Changes to a minibinder against a Flavobacteriaceae histidine phosphatase family protein

The target is a histidine phosphatase family protein from Flavobacteriaceae.

Target sequence: MKKIVFIRHGKSSWTHSLPDIQRPLKKRAYHDATLVSQRFEKENFIPDIVYSSPAIRAFTTCKLITRALDINKSDIEIVDDLYDFAGQDVIKFIQNLNNAINKIMLFGHNYAFTSLVNSLGNRYIDNLPTTGLVLIEFNSESWKNLSDGVTKLILFPKDLR

Starting binder sequence: MEELKEVLRIMYKIFKVLSIPLMPRIKKEKKIGNEKLANQLIDIVSRSDDAIDDLSDIIDENE

A model of the two together, with the target as the first chain:
């Protein structure tokens, strides 16, 4: 069985005229990460590995949530293919994972994550909001041939505030 | 508020579709060292996503 948690980075700022990859989180993102982490803790989800986009907003969100869930920082890996707004690099990355890995968390971006949630899972969403979290489970033994995913959890920060 | 939710769905659909050809072009420009154009295109995609997120916030705050 394969399990994927998709987390979109938190709300971010354009205030400082930084390159996109360096844009920081806004204050709301820190609060939202706390709320999402507190709710997700109830699931007792222990990932085999955590992957994050190199964008500062994604990696900062990753650090906030993994720290709150007491996930070992040695289990976090930065992956350039997750800095992908369309989803083609993300899905290729997933499909090429070692099959010994069964449970992952991904920190990344729209429109990639909304598109993948809708194509891989069985619950449609219009948009995955910033700091939104979706858990999808697959009755599959291979990452290459994922099908018929079941969406087990959807957390939107607005529903937790 | 139903009309604003429909605008949101339309914006998402259009910008999602537009992002698909931009990602290969961004990767191509990075590969040949044209970081300026690659970053400009990244900013377009990222700002469109932020606009959608802001509209979603506006809807939520006024519902």
């Amino acid at each position: 069985m394969k399990k994927i948690v998709f987390i979109r980075h938190g709300k971010s700022s354009w205030t400082h005229s930084l390159p996109d990859i360096q844009r920081p989180l806004k204050k709301r993102a820190y609060h939202d990460a706390t709320l999402v982490s507190q709710r997700f803790e109830k699931e007792n989800f222990i990932p085999d590995i955590v992957y994050s986009s190199p964008a500062i907003r994604a990696f900062t969100t990753c650090k906030l949530i993994t720290r709150a869930l007491d996930i070992n920082k040695s289990d976090i890996e930065i992956v350039d293919d997750l800095y992908d707004f369309a989803g083609q690099d993300v899905i290729k990355f997933i499909q090429n994972l070692n099959n010994a890995i069964n449970k992952i968390m991904l920190f990344g971006h729209n429109y990639a994550f909304t598109s993948l949630v809708n194509s891989l899972g069985n619950r449609y969403i219009d948009n995955l909001p910033t700091t939104g979290l979706v858990l999808i489970e697959f009755n599959s033994e291979s990452w290459k041939n994922l099908s018929d995913g079941v969406t087990k959890l959807i957390l939107f920060p607005k529903d937790l505030r | 508020m139903e009309e604003l939710k429909e605008v949101l769905r339309i914006m998402y659909k259009i910008f999602k579709v537009l992002s698909i050809p931009l990602m290969p072009r961004i990767k191509k420009e990075k590969k040949i060292g044209n970081e300026k154009l690659a970053n400009q295109l990244i900013d377009i995609v990222s700002r469109s996503d932020d606009a959608i997120d802001d509209l979603s916030d506006i809807i939520d705050e006024n519902e």

All structures here are predictions, and every shift in binding is computed from them rather than measured.

Variant 1 makes the change M23Q in the binder's first helix and is predicted to stabilize the complex. The methionine lies against target F85 and A86. Glutamine keeps the A86 contact, reaches target D84 and hydrogen-bonds to the backbone of F85, which suggests that this loop suits a side chain with a polar tip. Binder Y12 also shifts from target Y111 and T114 toward D126 and N127, while binder R9 loses its salt bridge to D126. This variant becomes the baseline.

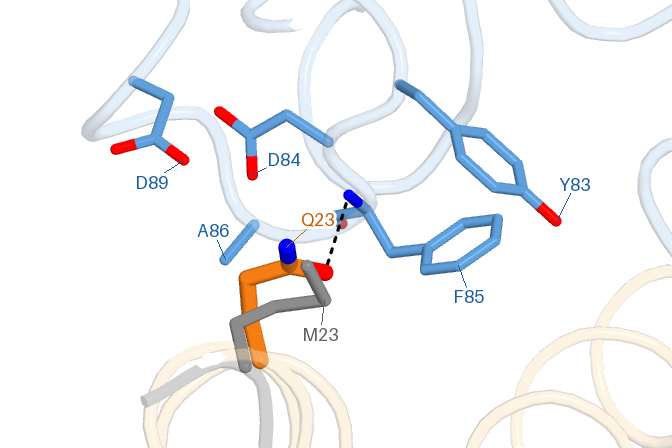
M23Q, with the old side chain in gray, the new one in orange, and target Y83, D84, F85, A86 and D89 in blue. Each close-up shows one of several predicted models, with close polar atoms joined by dashes; the text goes by what most predictions agree on, which may be fewer bonds.

Variant 2 tries K27A, further along the same helix. It is predicted to destabilize the complex severely. The lysine forms a salt bridge with target D89, whereas alanine makes no lasting contact. Binder F15 also loses target N110 and Y111, although binder Y12 and K16 gain polar contacts with target D126. Losing the link to D89 probably lets the helix settle less favorably. The baseline keeps K27.

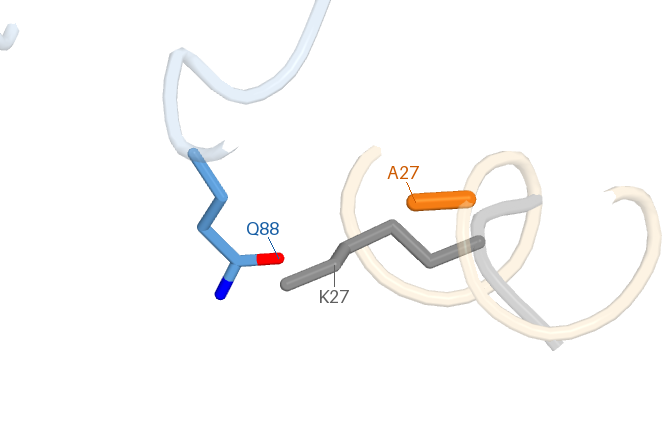
K27A near target Q88, with the old binder superimposed on the new pose.

Variant 3 combines Q23L, V45I, R47D and D60S, and the prediction is a large destabilization. In the baseline, binder Q23 bonds to the backbone of target F85, V45 touches F85, R47 rests against target W14, and D60 pairs with target K158. The variant cannot be placed reliably on the target, so there are no new contacts to compare. Leucine cannot supply the glutamine's hydrogen bond, but no single change can be blamed. None is kept.

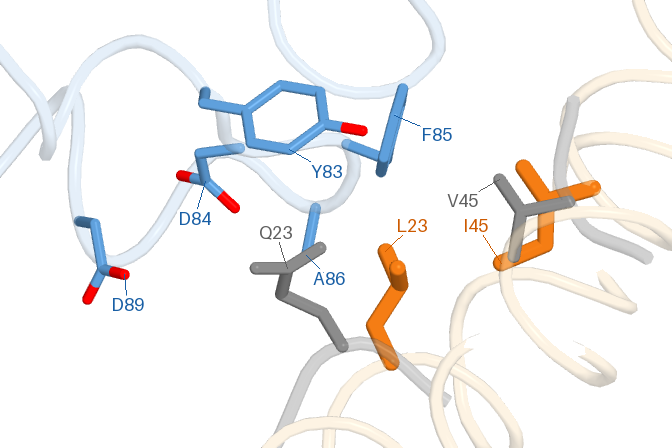
Q23L and V45I, with target Y83, D84, F85, A86 and D89.

Variant 4 carries Y12L, K27N and E35K, which together are predicted to destabilize the complex. Leucine at binder position 12 gives up the tyrosine's contacts with target D126 and N127. N27 hydrogen-bonds to target D84 in place of the lysine's salt bridge to D89, and position 35, in the second helix, stays clear of the target. Binder F15 again loses target N110 and Y111. Either of the first two changes could be responsible, and the baseline stands.

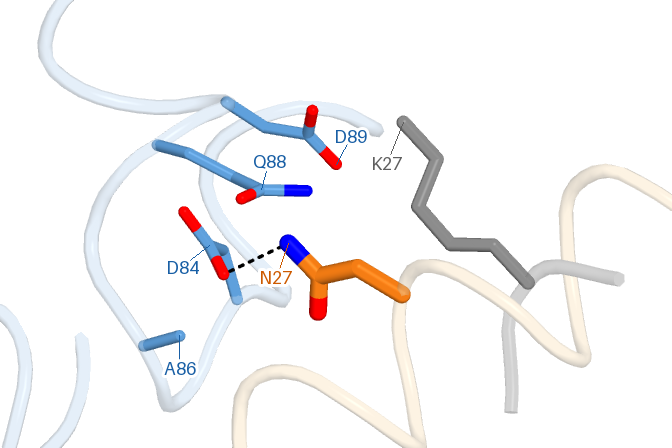
K27N, with target D84, A86, Q88 and D89.

Variant 5 introduces F15R, Q40K and D60Q. The set is predicted to stabilize the complex. Arginine preserves the phenylalanine's contacts with target N110 and Y111 and adds a hydrogen bond to target N127, despite coming near the like-charged target R8. Binder S19 and I20 now touch Y111 as well. Q60 trades the salt bridge with target K158 for simple contact, and position 40 remains off the interface. The new hydrogen bond is a plausible contributor, though it is not tested alone here. All three changes enter the baseline.

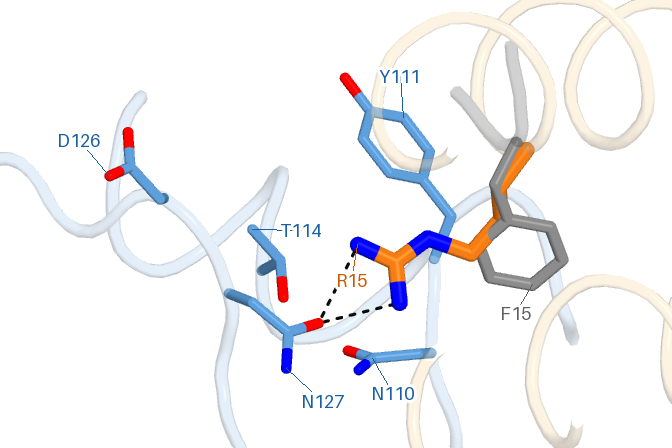
F15R, with target N110, Y111, T114, D126 and N127.

Variant 6, R15K, is predicted to destabilize the complex. Lysine retains the positive charge and still lies against target Y111, but it loses the contact with N110 and the hydrogen bond to N127. Binder D49 also loses its salt bridge to target R8. Charge alone therefore seems insufficient, and arginine's broad, hydrogen-bonding guanidinium group is the likely advantage. R15 stays.

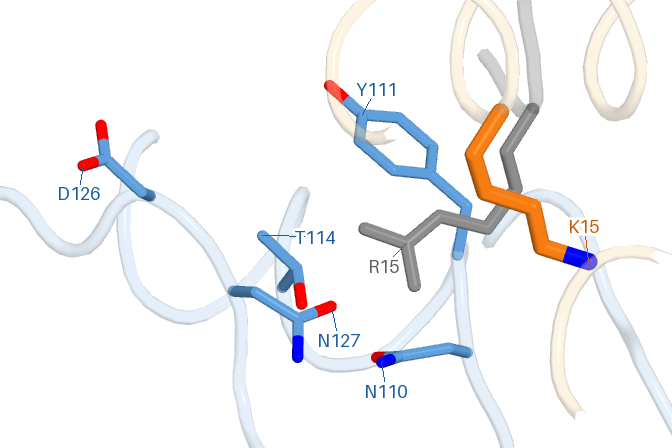
R15K, with target N110, Y111, T114, D126 and N127.

With K16M, S19V and Q60W, variant 7 leaves the predicted stability about the same. Binder M16 touches target Y111 as the lysine does, V19 extends the serine's Y111 contact to target F85 and A86, and W60 takes over the contact with target K158. Meanwhile binder R15 loses target N110, and binder I20 loses Y111. The added hydrophobic surface brings no net benefit, perhaps because gains and losses cancel. The changes are not carried forward.

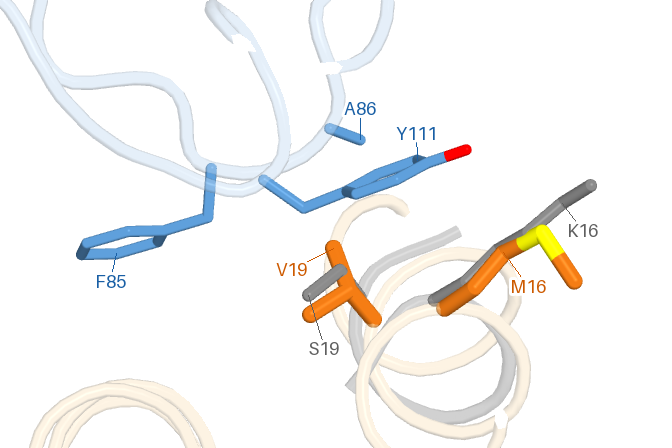
S19V and K16M, with target F85, A86 and Y111.

Variant 8 is Y12F, and its predicted effect on the complex is essentially neutral. Phenylalanine sits against target D126 and N127 just as tyrosine does, so the hydroxyl appears dispensable. Since leucine loses these contacts in variant 4, the aromatic ring may be what maintains them. The baseline retains Y12.

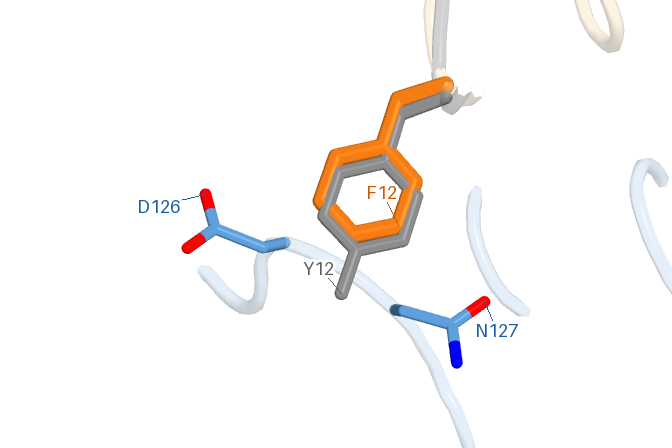
Y12F, with target D126 and N127.

Variant 9 places D53I in the binder's second helix. A strong destabilization is predicted. The aspartate forms a salt bridge with target R8 and touches target K11. Isoleucine still touches K11 and reaches target T130, but cannot pair with R8. A hydrocarbon side chain in this basic patch probably leaves the target's positive charge poorly compensated. D53 remains.

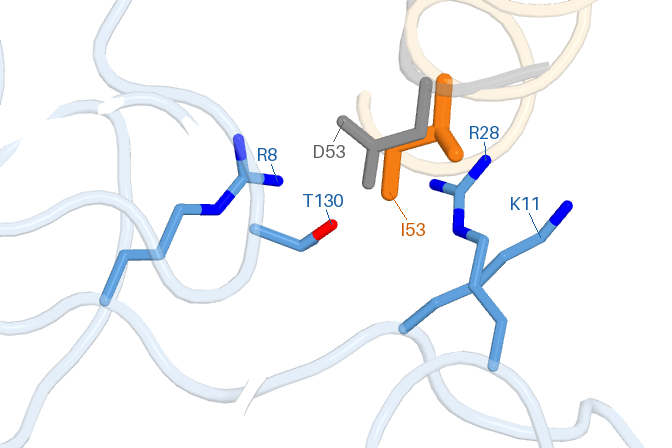
D53I, with target R8, K11, R28 and T130.

R15Y, Q23M and D43N make up variant 10, which is predicted to destabilize the complex substantially. Binder Y15 keeps contact with target N110 and Y111, but hydrogen-bonds to the N110 backbone instead of to N127. M23 gives up the bond to the backbone of target F85, reversing variant 1. N43 removes a negative charge close to target D20 and touches target W14, while binder S19 and I20 lose Y111. Any relief of repulsion at position 43 is seemingly outweighed, and the set is dropped.

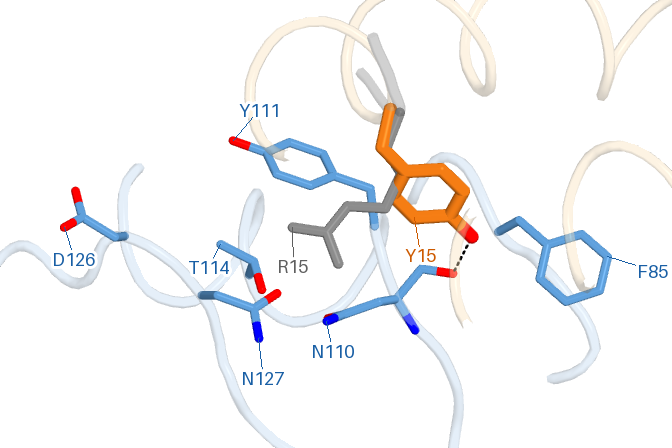
R15Y, with target F85, N110, Y111, T114, D126 and N127.

Variant 11 brings together K16H, Q23R, S46H and R47S. The complex is predicted to be much less stable. Binder H16 adds a hydrogen bond to target Y111. R23 forms salt bridges with target D84 and D89 and bonds to Q88, but gives up the F85 backbone. H46 exchanges the serine's hydrogen bond to target D20 for bonds to target R23 and R57, and S47 only grazes target W14, where the arginine lay against it. The contacts do not readily explain so large a loss, and they show that new polar links need not improve a prediction. The baseline is unchanged.

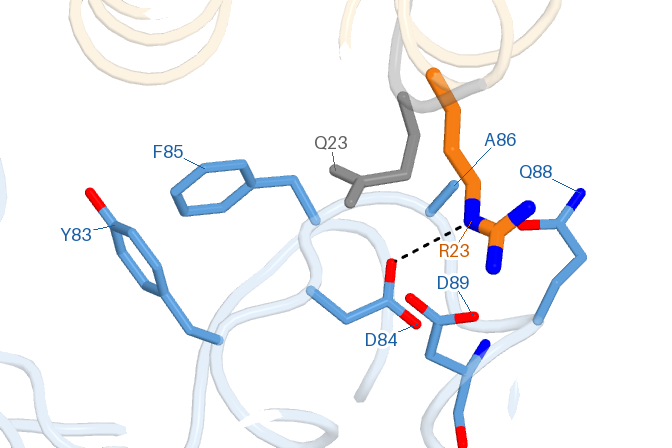
Q23R, with target Y83, D84, F85, A86, Q88 and D89.

Variant 12 contains E2K, K27N, K36P and D49N, and is predicted to stabilize the complex. Binder N49 replaces the aspartate's salt bridge to target R8 with a hydrogen bond to the backbone of target N110, and lies against that residue. N27 hydrogen-bonds to target D89 this time, preserving a polar link that is missing in variants 2 and 4. Binder S46 gains a bond to target R23 and leaves target W14. Positions 2 and 36 make no persistent target contact. The gain cannot be assigned to any one change, and all four pass into the baseline.

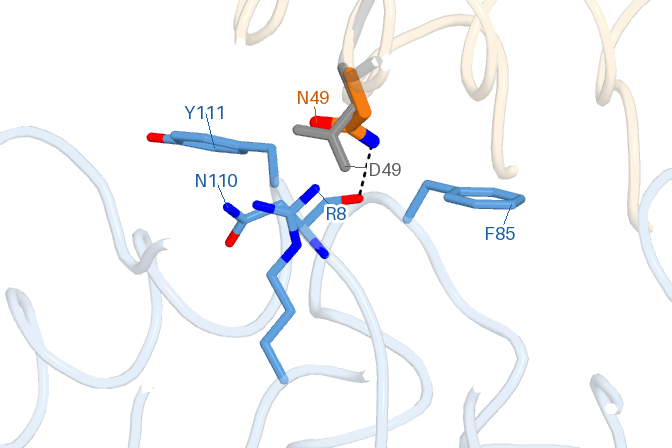
D49N, with target R8, F85, N110 and Y111.

For variant 13, with I42N, D50P and D54E, the prediction is a marked destabilization. Binder I42 lies against target D20, Y83 and F85, and asparagine retains only Y83. P50 touches target W14 but loses the salt bridge to target R23, and proline may also distort the helix. E54 keeps its charge yet scarcely reaches target K11, the aspartate's salt-bridge partner. Each change weakens a contact, so their shares are unclear. None is adopted.

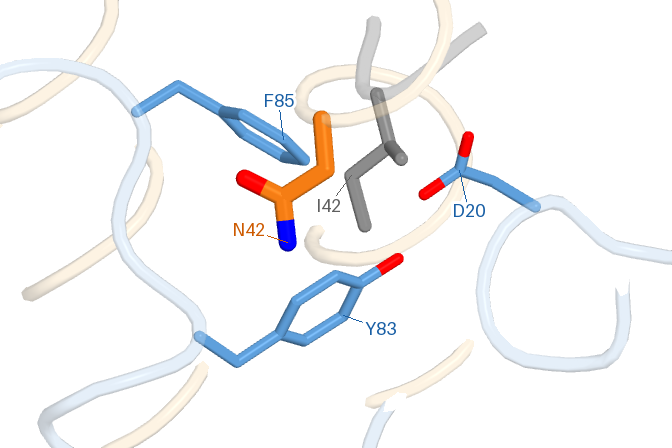
I42N, with target D20, Y83 and F85.

Variant 14 tests S19E alone and is predicted to destabilize the complex sharply. Glutamate keeps the serine's contact with target Y111 and adds a hydrogen bond to its backbone, while binder R15 loses target N110. Valine is tolerated here in variant 7, so the likely problem is fitting a longer, charged side chain beside an aromatic surface with no salt bridge to offset the loss of water. S19 is retained.

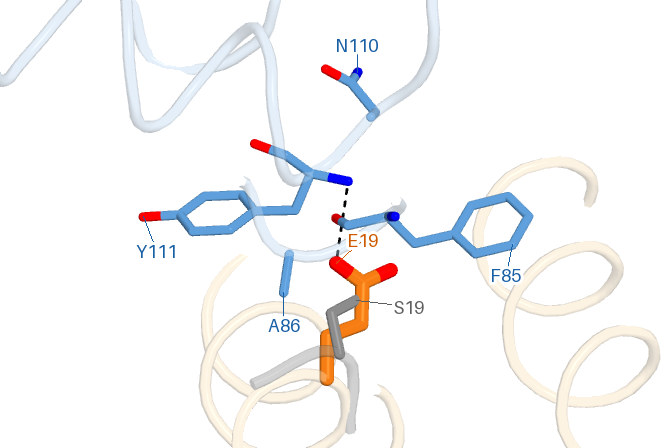
S19E, with target F85, A86, N110 and Y111.

Variant 15, K16R, makes no appreciable difference to the predicted stability. Both side chains lie against target Y111, and the surrounding contacts hold. Methionine makes the same contact in variant 7, suggesting that the long aliphatic stem matters more than the tip. The baseline keeps K16.

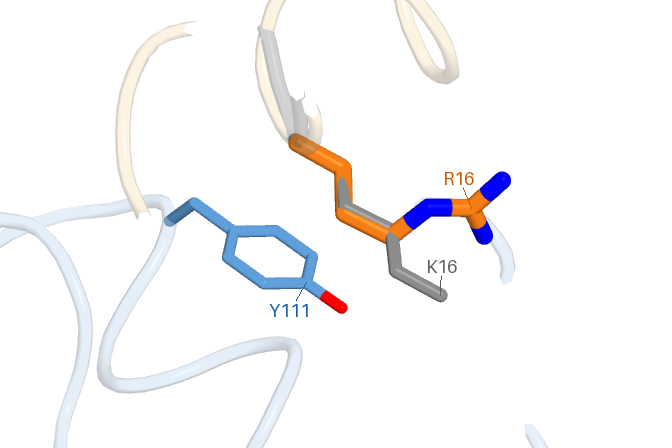
K16R, with target Y111.

Variant 16 combines S19M, N49S and D53E, which are predicted to destabilize the complex greatly. Binder M19 adds target A86 to the Y111 contact. S49 bonds to target R8 instead of the N110 backbone. E53 keeps the R8 salt bridge, adds another with target R28 and hydrogen-bonds to target T130. Binder R15 loses N110, and I20 loses Y111. Disruption around N110 and Y111 may outweigh the new bonds, but the changes are not separated. The baseline stands.

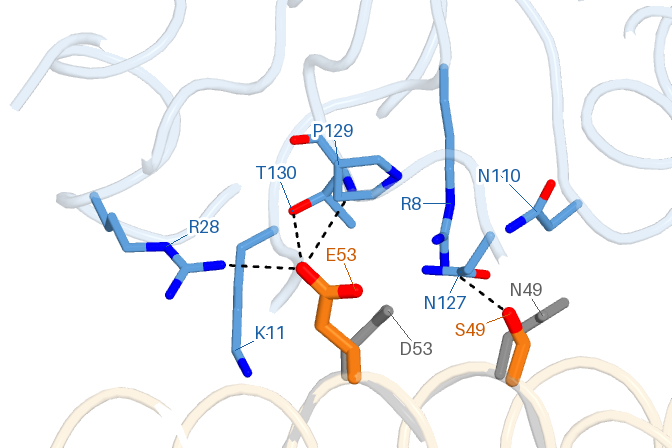
D53E and N49S, with target R8, K11, R28, N110, N127, P129 and T130.

The best design overall is variant 12, which carries E2K, F15R, M23Q, K27N, K36P, Q40K, D49N and D60Q. Its modelled interface is confident, and it is predicted to form a far more stable complex than the starting binder.

Final binder sequence: MKELKEVLRIMYKIRKVLSIPLQPRINKEKKIGNEPLANKLIDIVSRSNDAIDDLSDIIQENE

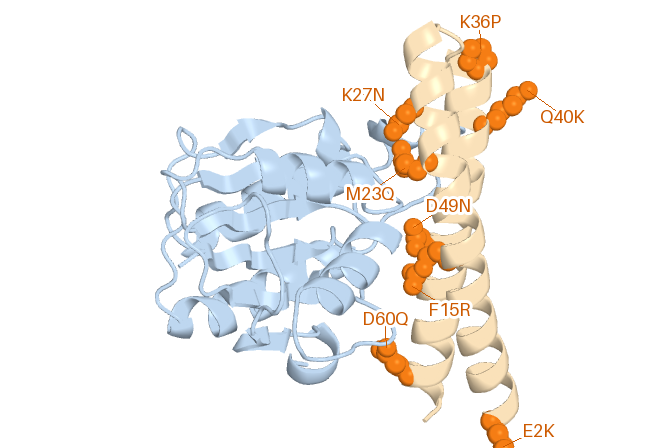
The whole final complex, with the target in pale blue, the binder in pale orange and side chains that differ from the start as orange spheres.

On the binder's first helix, the predictions favor arginine at 15, spanning target N110, Y111 and N127, and glutamine at 23, bonding to the backbone of target F85. Position 27 appears to need a polar side chain that reaches target D89. Position 19 suits a small, uncharged residue beside target Y111. There is more freedom at 12, which accepts tyrosine or phenylalanine, and at 16, which accepts lysine or arginine.

On the second helix, they favor aspartate at 53, paired with target R8. The best design also has aspartates at 50, 54 and 57 facing target R23, K11 and R28, hydrophobic I42 and V45 against target F85, S46 bonding to target D20 and R23, R47 against target W14, and N49 at the backbone of target N110. None of these additional positions is tested alone, so their individual importance is less certain.

The predictions most clearly disfavor alanine at binder position 27, isoleucine at 53 and glutamate at 19, and to a lesser degree lysine at 15. Longer side chains that collect extra contacts offer no dependable gain when the existing fit along the target's F85 and N110 loops is disturbed.